# Substitutions in an antibody Fv against a DUF2508 protein

The target is a DUF2508 domain-containing protein from Lachnospiraceae.

Target sequence: MKFHFSQGSVNKEDKPLTYQESLMLDIQKTKCELENAYAGFDYVTDPDLIDCYIYEQNAVMKRYKYLLQKAASLKASEQAVSG

Starting Fv, with VH and VL each numbered sequentially: VH: EVQLVESGGGLVQPGGSLRLSCAASGFVFKVFFMNWVRQAPGKGLEWVGEIQTKLFDYTTHYAESVKGRFTISRDDSKNSLYLQMNSLKTEDTAVYYCARARVFPGIDDGEVHDVDPWGQGTTVTVSS VL: DIVMTQTPLSLSVTPGQPASISCKSSQSLDYLGLFDDLNWVLQKPGQSPQRLIYEASKRESGVPDRFSGSGSGTDFTLKISRVEAEDVGVYYCMQGLETVTFGQGTKLEIK

Backbone model:
Amino acid sequence: MKFHFSQGSVNKEDKPLTYQESLMLDIQKTKCELENAYAGFDYVTDPDLIDCYIYEQNAVMKRYKYLLQKAASLKASEQAVSG
Amino acid sequence: EVQLVESGGGLVQPGGSLRLSCAASGFVFKVFFMNWVRQAPGKGLEWVGEIQTKLFDYTTHYAESVKGRFTISRDDSKNSLYLQMNSLKTEDTAVYYCARARVFPGIDDGEVHDVDPWGQGTTVTVSS
Amino acid sequence: DIVMTQTPLSLSVTPGQPASISCKSSQSLDYLGLFDDLNWVLQKPGQSPQRLIYEASKRESGVPDRFSGSGSGTDFTLKISRVEAEDVGVYYCMQGLETVTFGQGTKLEIK
């Protein structure tokens, strides 16, 4: 006895993000976070809060660099395929 | 309010020396890269050099036209940027601006410099 | 170094008429397809430089919408839809991907 199950079609109007699309959104979000950190340095005066913002900025900067390296790897792959 | 005020300009003879200062206020100076940009009379803008932050070991870079003669330094405790100009030439006659830069990581060890704002400038005249 | 070449070097424009300034870079200013790192800076007579446009097409706060930037890669344009008397000055394109470099400047005058 064989059972065949068909699945209904998935509604493609709400497609999940590709890895590349998700990565680009993460980069833009992280760039905004870094921009906001820099903007905060125009207003903050408390020395302890300044130190906090510097640590946060360094963490965001490292995450941004990580995401950029992933994006660079994807661009290199796309150019190799398009040939 | 972010402000940059240059000072120390003046008249100097060829071969002389001059030290410019830039006083910063209204922002956390020590986390921004700083630049010098100059403008000769009736000419366009020319980048002179940069100094990076303590996180980047205060690394400096210079335009070829001034390398070996100019030295950029900063004092983060005084929110001040400096330009030491030695062996001055008549071609160094210009208005000198300091400018702040935000820095974003780039690809392959590169960095993206977002330069804004600019100071009001201080005038250096090198003339016999 | 990235070389920035501006054309024209001088413009004389009747008030209310459009103006267009071109900037070409010796290397692509594209940053991962996210934006182009091309800035437009205006120096009004007797004033220090001030930024008008960043990321090729984004206006600074307070810049009138008659200013628009466009282009990508190595070719960029600043357009003023209707030139006004207060727009007089020298316009520079500027890049910051490596060291900072400027175009030669375009002097805008009213005729």

All structures and changes in binding described here are computational predictions, not measurements.

## Round 1: VL E55K

The substitution VL E55K, in CDR-L2, is predicted to be severely damaging relative to the starting design. The glutamate forms a salt bridge with target K31, although it also lies near the like-charged target E35. Lysine gives up that bridge and sets a positive charge beside target K31, without finding a partner in target E35. Turning attraction into repulsion probably explains the loss, and the starting design remains the incumbent.

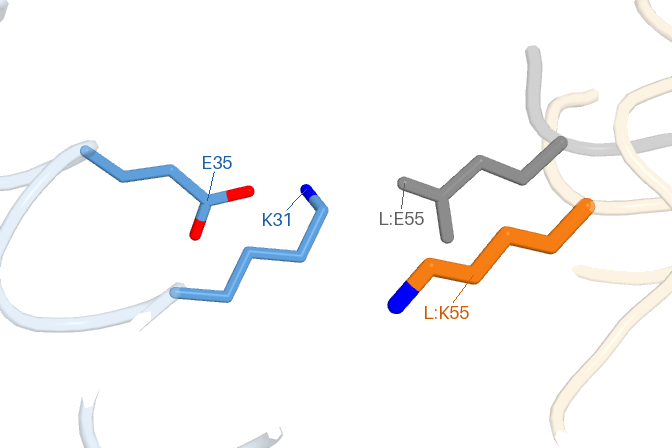
VL E55K beside target K31 and E35, with the old side chain in gray, the new one in orange and target residues in blue. In every panel, a dashed line is a polar contact in that particular model; only those that persist from model to model count as bonds in the text.

## Round 2: VH V28A and VL D30E

Together, VH V28A in CDR-H1 and VL D30E in CDR-L1 are predicted to be damaging. Alanine keeps the valine's backbone hydrogen bond to target F41 and still rests against target F41 and I50. Neither acid at VL position 30 engages the target consistently, and a salt bridge appears between VH K30 and target D51.

These contacts do not explain the loss. Alanine may bury less hydrophobic surface than valine, but the pair does not isolate that effect. Both substitutions are dropped.

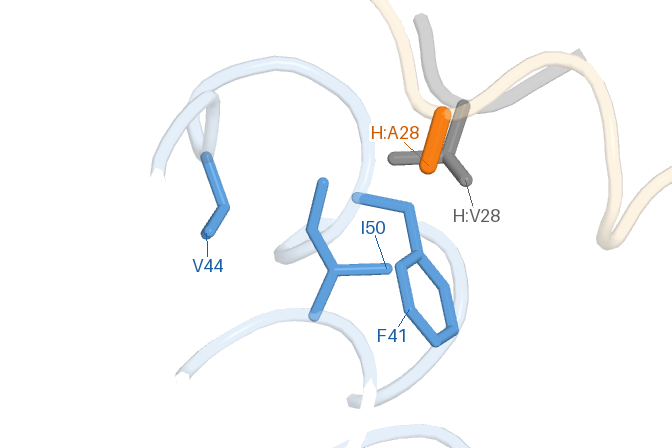
VH V28A with target F41, V44 and I50.

## Round 3: VH G26L and VH G106A

VH G26L in CDR-H1, combined with VH G106A in CDR-H3, is predicted to be tolerated, with no appreciable change. The glycine at VH position 26 grazes target F41 and D42, and the leucine grazes only the latter. VH position 106 stays in marginal contact with target L68, while VL L34 gains a contact with target Q28. Both glycine sites seem to have room for a side chain, but the added carbon finds little to lie against. The incumbent stays.

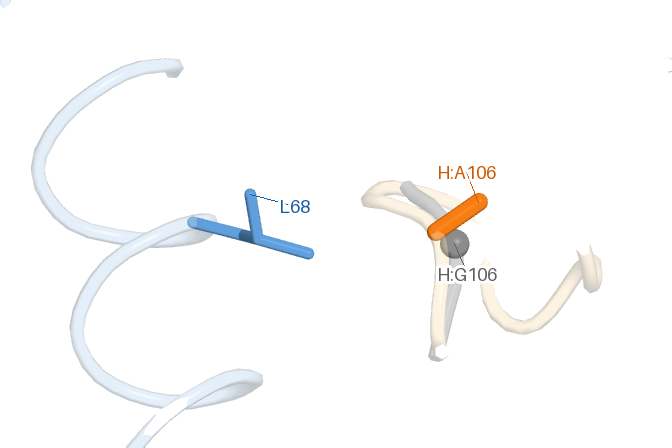
VH G106A next to target L68.

## Round 4: VH V28L

Enlarging a CDR-H1 side chain with VH V28L is predicted to be damaging. Leucine preserves the backbone hydrogen bond to target F41, still meets target F41 and I50, and now reaches target I54 as well. Wider contact need not mean a better fit. Valine is compact and branches close to the backbone, which may suit this patch better than either leucine or the alanine of round 2. It is retained.

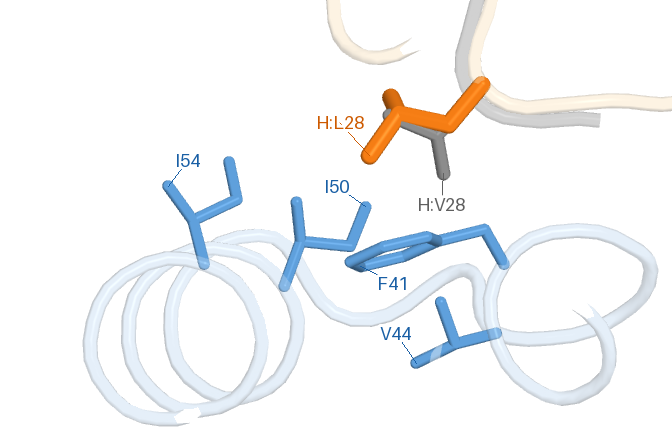
VH V28L among target F41, V44, I50 and I54.

## Round 5: VH F27L and VH F32I

The CDR-H1 pair VH F27L and VH F32I is predicted to be severely damaging. In the incumbent, VH F27 lies against target D42, and VH F32 meets the aromatic target residues Y38 and F41. The variant cannot be placed reliably on the target, so its contacts are unknown. Smaller aliphatic groups may replace the flat rings poorly, either at the interface or in supporting the loop. Neither substitution is kept.

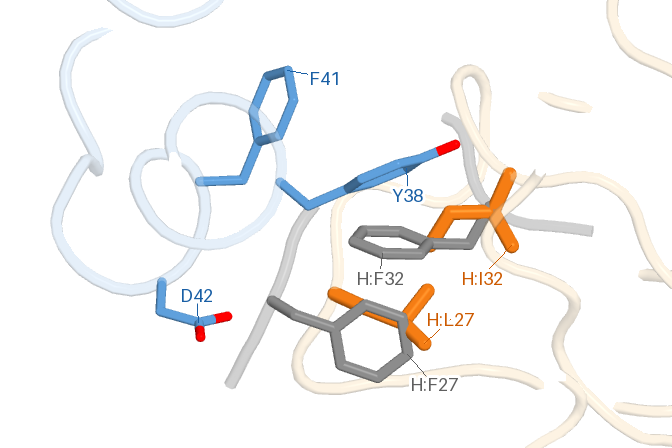
VH F32I and VH F27L with target Y38, F41 and D42.

## Round 6: VH G106L and VH I107A

In CDR-H3, VH G106L with VH I107A is predicted to be advantageous. The isoleucine only brushes target A72, whereas the alanine settles against target L68 and Q69 and hydrogen-bonds to the latter through its backbone. The glycine skims target L68, and the leucine remains peripheral, near target K65 and L68. The backbone of VH D108 gains a hydrogen bond to target K65, while VH F104 loses contact with target Y64, and VL F35 with target K31.

A smaller residue at VH position 107 may let the loop's backbone approach the target helix, although the benefit can be assigned only to the pair. This variant becomes the incumbent.

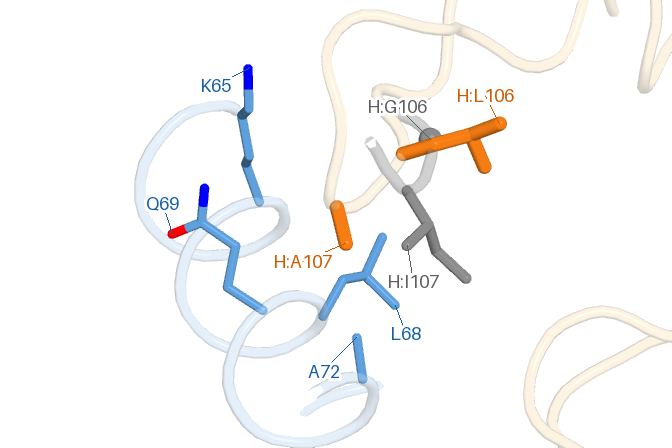
VH I107A and VH G106L alongside target K65, L68, Q69 and A72.

## Round 7: VH P105A

Against the new incumbent, VH P105A in CDR-H3 is predicted to be damaging. Proline nestles among target M61, Y64 and K65, but alanine makes only glancing contact with target Y64 and L68. The backbone hydrogen bonds of VH A107 and D108 disappear, as does the contact of VH F27 with target D42. VH K30 now meets target I54 and VL F35 regains target K31, but VL K58 also brings a like charge near that lysine.

The proline ring probably both fills a hydrophobic site and holds the neighboring backbone in position. It stays.

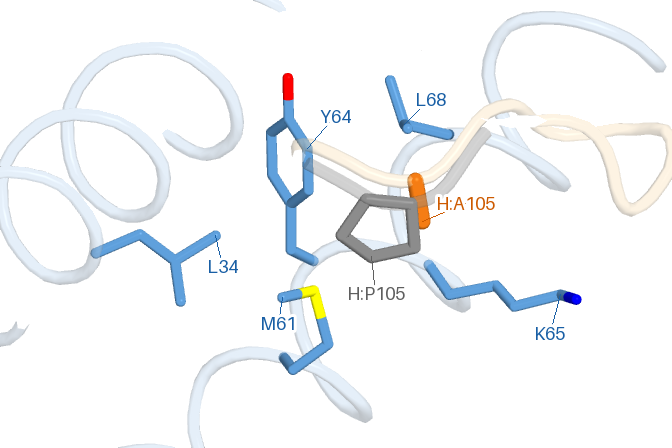
VH P105A with target L34, M61, Y64, K65 and L68.

## Round 8: VH K30G

Removing a CDR-H1 side chain through VH K30G is predicted to be tolerated. The lysine lies just within reach of target D51 and I54, and glycine has no persistent contact. An exposed, flexible lysine often gains little from a loosely associated acid, which would fit the essentially unchanged outcome. The incumbent is kept.

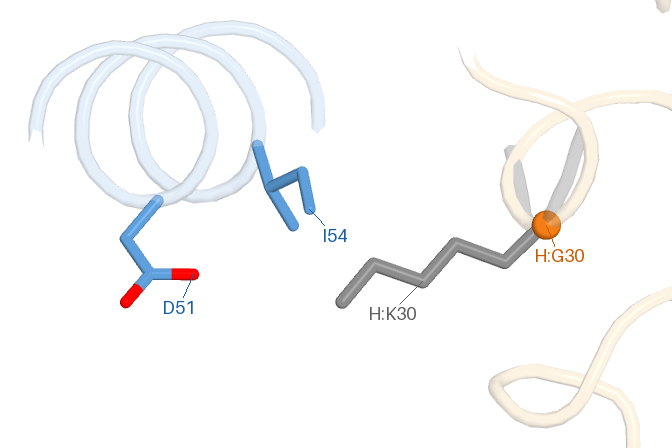
VH K30G near target D51 and I54.

## Round 9: VH F27M

VH F27M, also in CDR-H1, is predicted to be tolerated, leaving the design about level with the incumbent. Phenylalanine rests against target D42, while methionine touches target F41 and D42 only lightly. An aromatic ring therefore seems dispensable here. This casts some suspicion on VH F32I in round 5, though methionine and leucine need not behave alike. The substitution is not carried forward.

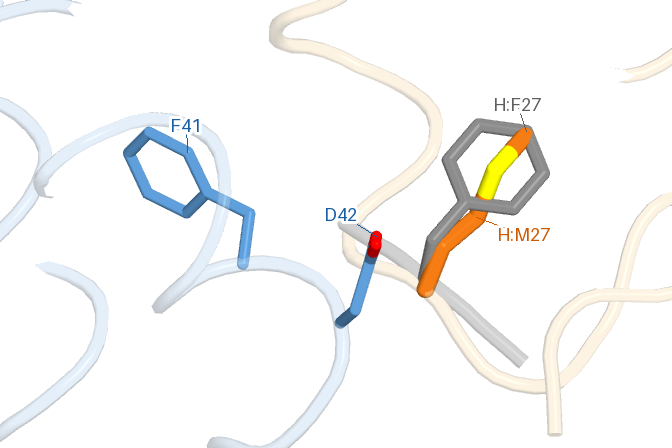
VH F27M beside target F41 and D42.

## Round 10: VL Y31S

In CDR-L1, VL Y31S is predicted to be tolerated, with neither clear gain nor loss. Serine gives up the tyrosine's contact with target L68, and VL L32 parts from target A72, while VL F35 returns to target K31. Either the lost contacts contribute little or the regained one offsets them. The incumbent keeps its tyrosine.

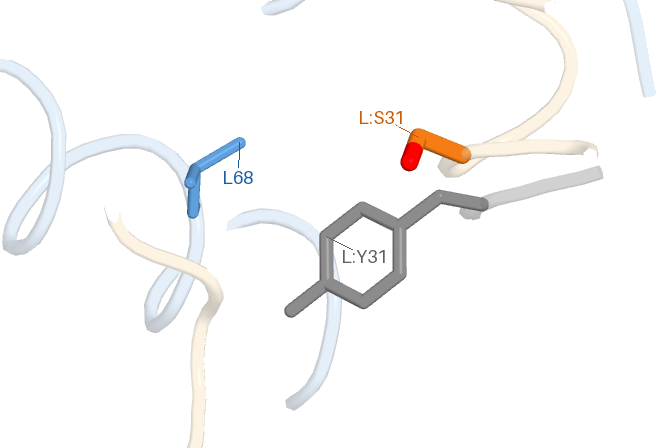
VL Y31S with target L68.

## Round 11: VH F27D and VH V28R

Introducing charges into CDR-H1 with VH F27D and VH V28R is predicted to be damaging. The aspartate loses the phenylalanine's contact with target D42 and merely skirts target T45 and I50. Arginine lies against target F41 and D42 and hydrogen-bonds to the backbone of the former, but lacks the valine's backbone-to-backbone bond and its contact with target I50. VH V2 also leaves target D42, and VH F32 leaves target F41.

The charged pair appears to unsettle the loop on this largely hydrophobic patch, and it is discarded.

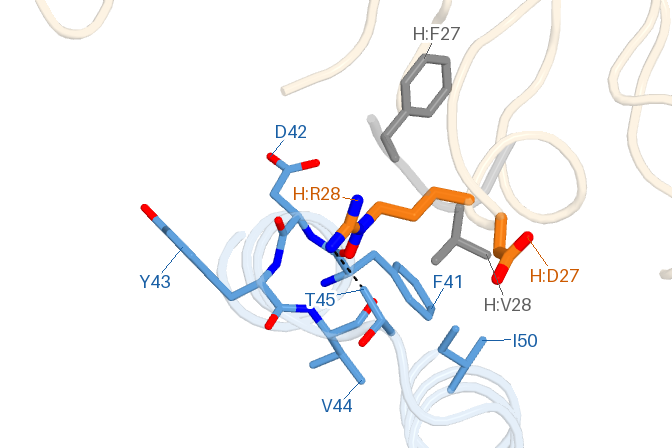
VH V28R and VH F27D with target F41, D42, Y43, V44, T45 and I50.

## Round 12: VL E60D

The conservative CDR-L2 substitution VL E60D is predicted to be tolerated and effectively neutral. Neither residue has a lasting contact with the target. Shortening such a side chain while keeping its charge presumably leaves the interface undisturbed, and the incumbent stands.

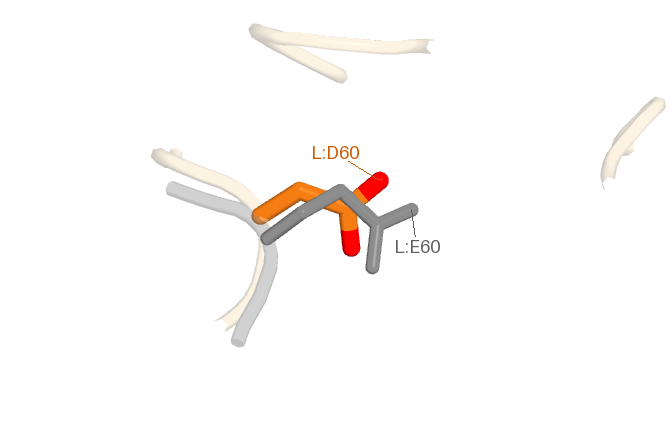
VL E60D, with no target residue close enough to be drawn.

## Round 13: VH R102Y and VH V103T

Made together in CDR-H3, VH R102Y and VH V103T are predicted to be severely damaging. Tyrosine lies against target Y38, as arginine does. Threonine keeps the valine's backbone hydrogen bond to that residue and adds further hydrogen bonding to it, so the contacts alone do not account for the result.

Losing a positive charge in the neighborhood of target E35 and D42 may matter, and the threonine hydroxyl may cost more to strip of water than its bonding repays. Neither substitution is adopted.

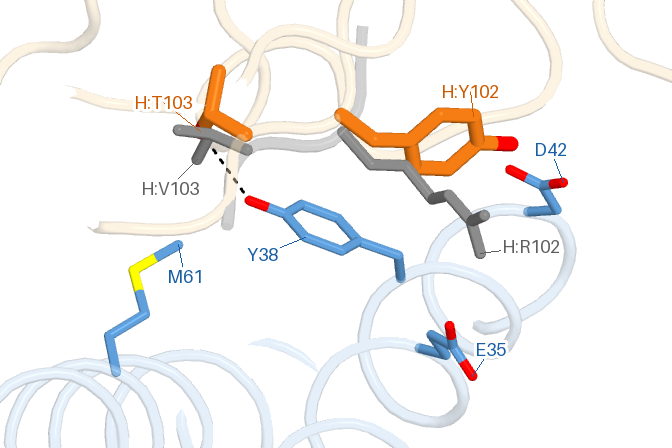
VH V103T and VH R102Y with target E35, Y38, D42 and M61.

## Round 14: VH L106D and VL L32F

The combination of VH L106D in CDR-H3 and VL L32F in CDR-L1 is predicted to be damaging. Aspartate, like the leucine before it, only grazes target K65 and L68, and it forms no salt bridge. At VL position 32, phenylalanine keeps the leucine's contacts with target A71 and A72 but exchanges target K75 for L68. VL Y31 shifts from target L68 to lie against and hydrogen-bond with target Y64, and VL L34 picks up target Q28.

An unpaired charge or crowding by the larger ring could be responsible, and this round cannot separate them. The incumbent is unchanged.

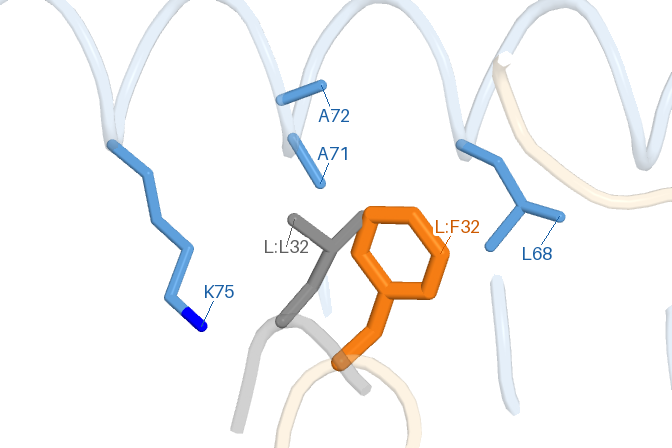
VL L32F against target L68, A71, A72 and K75.

## Round 15: VH E111L

VH E111L, further along CDR-H3, is predicted to be advantageous. Neither glutamate nor leucine makes sustained contact with the target, so no direct interaction explains the gain. Removing a charge near VH D108 and D109 might ease repulsion within the loop, or leucine might support its bound shape. The variant becomes the incumbent.

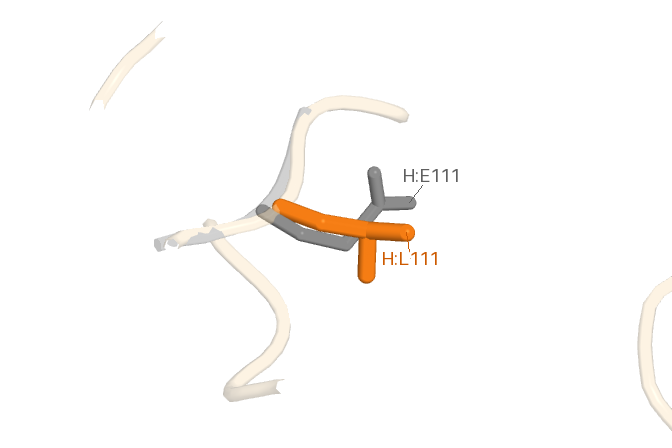
VH E111L, with no target residue near enough to be shown.

## Round 16: VH R102Y

On its own, the CDR-H3 substitution VH R102Y is predicted to be damaging. Both side chains rest against target Y38, which suggests that arginine supplies something beyond contact. Its flat, positive guanidinium group may suit an aromatic ring flanked by the acidic target residues E35 and D42. The loss is milder than in round 13, hinting that VH V103T adds a cost of its own, although the incumbents differ. Arginine is retained.

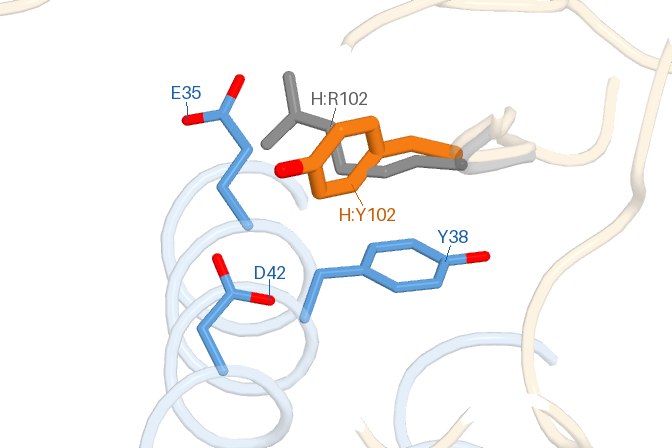
VH R102Y with target E35, Y38 and D42.

## The design with VH G106L, I107A and E111L

The best design overall carries VH G106L, I107A and E111L, with VL unchanged. The combination is predicted to be strongly advantageous over the start, and its interface is modelled with confidence.

Final Fv: VH: EVQLVESGGGLVQPGGSLRLSCAASGFVFKVFFMNWVRQAPGKGLEWVGEIQTKLFDYTTHYAESVKGRFTISRDDSKNSLYLQMNSLKTEDTAVYYCARARVFPLADDGLVHDVDPWGQGTTVTVSS VL: DIVMTQTPLSLSVTPGQPASISCKSSQSLDYLGLFDDLNWVLQKPGQSPQRLIYEASKRESGVPDRFSGSGSGTDFTLKISRVEAEDVGVYYCMQGLETVTFGQGTKLEIK

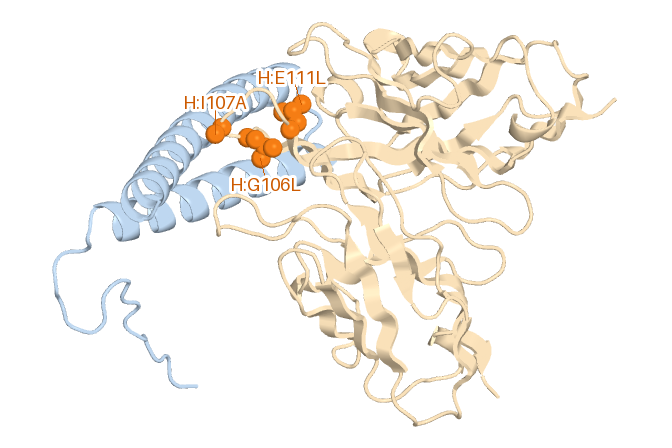
The whole final complex, with the target in pale blue, the binder in pale orange and the side chains that differ from the start as orange spheres.

## What this target wants from a binder

Around target Y38, F41, I50 and I54, the predictions favor a closely fitted hydrophobic CDR-H1, with valine at VH position 28 and probably an aromatic ring at VH position 32. They also favor complementary charges, especially an acid at VL position 55 facing target K31 and arginine at VH position 102 on target Y38. The modelled salt bridges from VH R100 to target D42 and from VH D109 to target K65 fit this pattern. Like the broad contact of VH F104, however, they are not tested by substitution.

Along the target helix from M61 to Q69, the preferred CDR-H3 keeps VH P105 and pairs VH L106 with a small VH A107, an arrangement in which the backbone hydrogen-bonds to target K65 and Q69. Leucine is favored over glutamate at VH position 111 despite having no consistent target contact. VH positions 26 and 30 and VL positions 31 and 60 accept the replacements tried, and VH position 27 accepts methionine.

The predictions argue against a positive charge facing target K31, leucine at VH position 28, and loss of VH P105 or R102. They also disfavor charging VH positions 27 and 28 together, replacing both VH F27 and F32 with aliphatic residues, and combining VH L106D with VL L32F. On this surface, fit, charge and loop shape appear to matter more than simply adding contacts.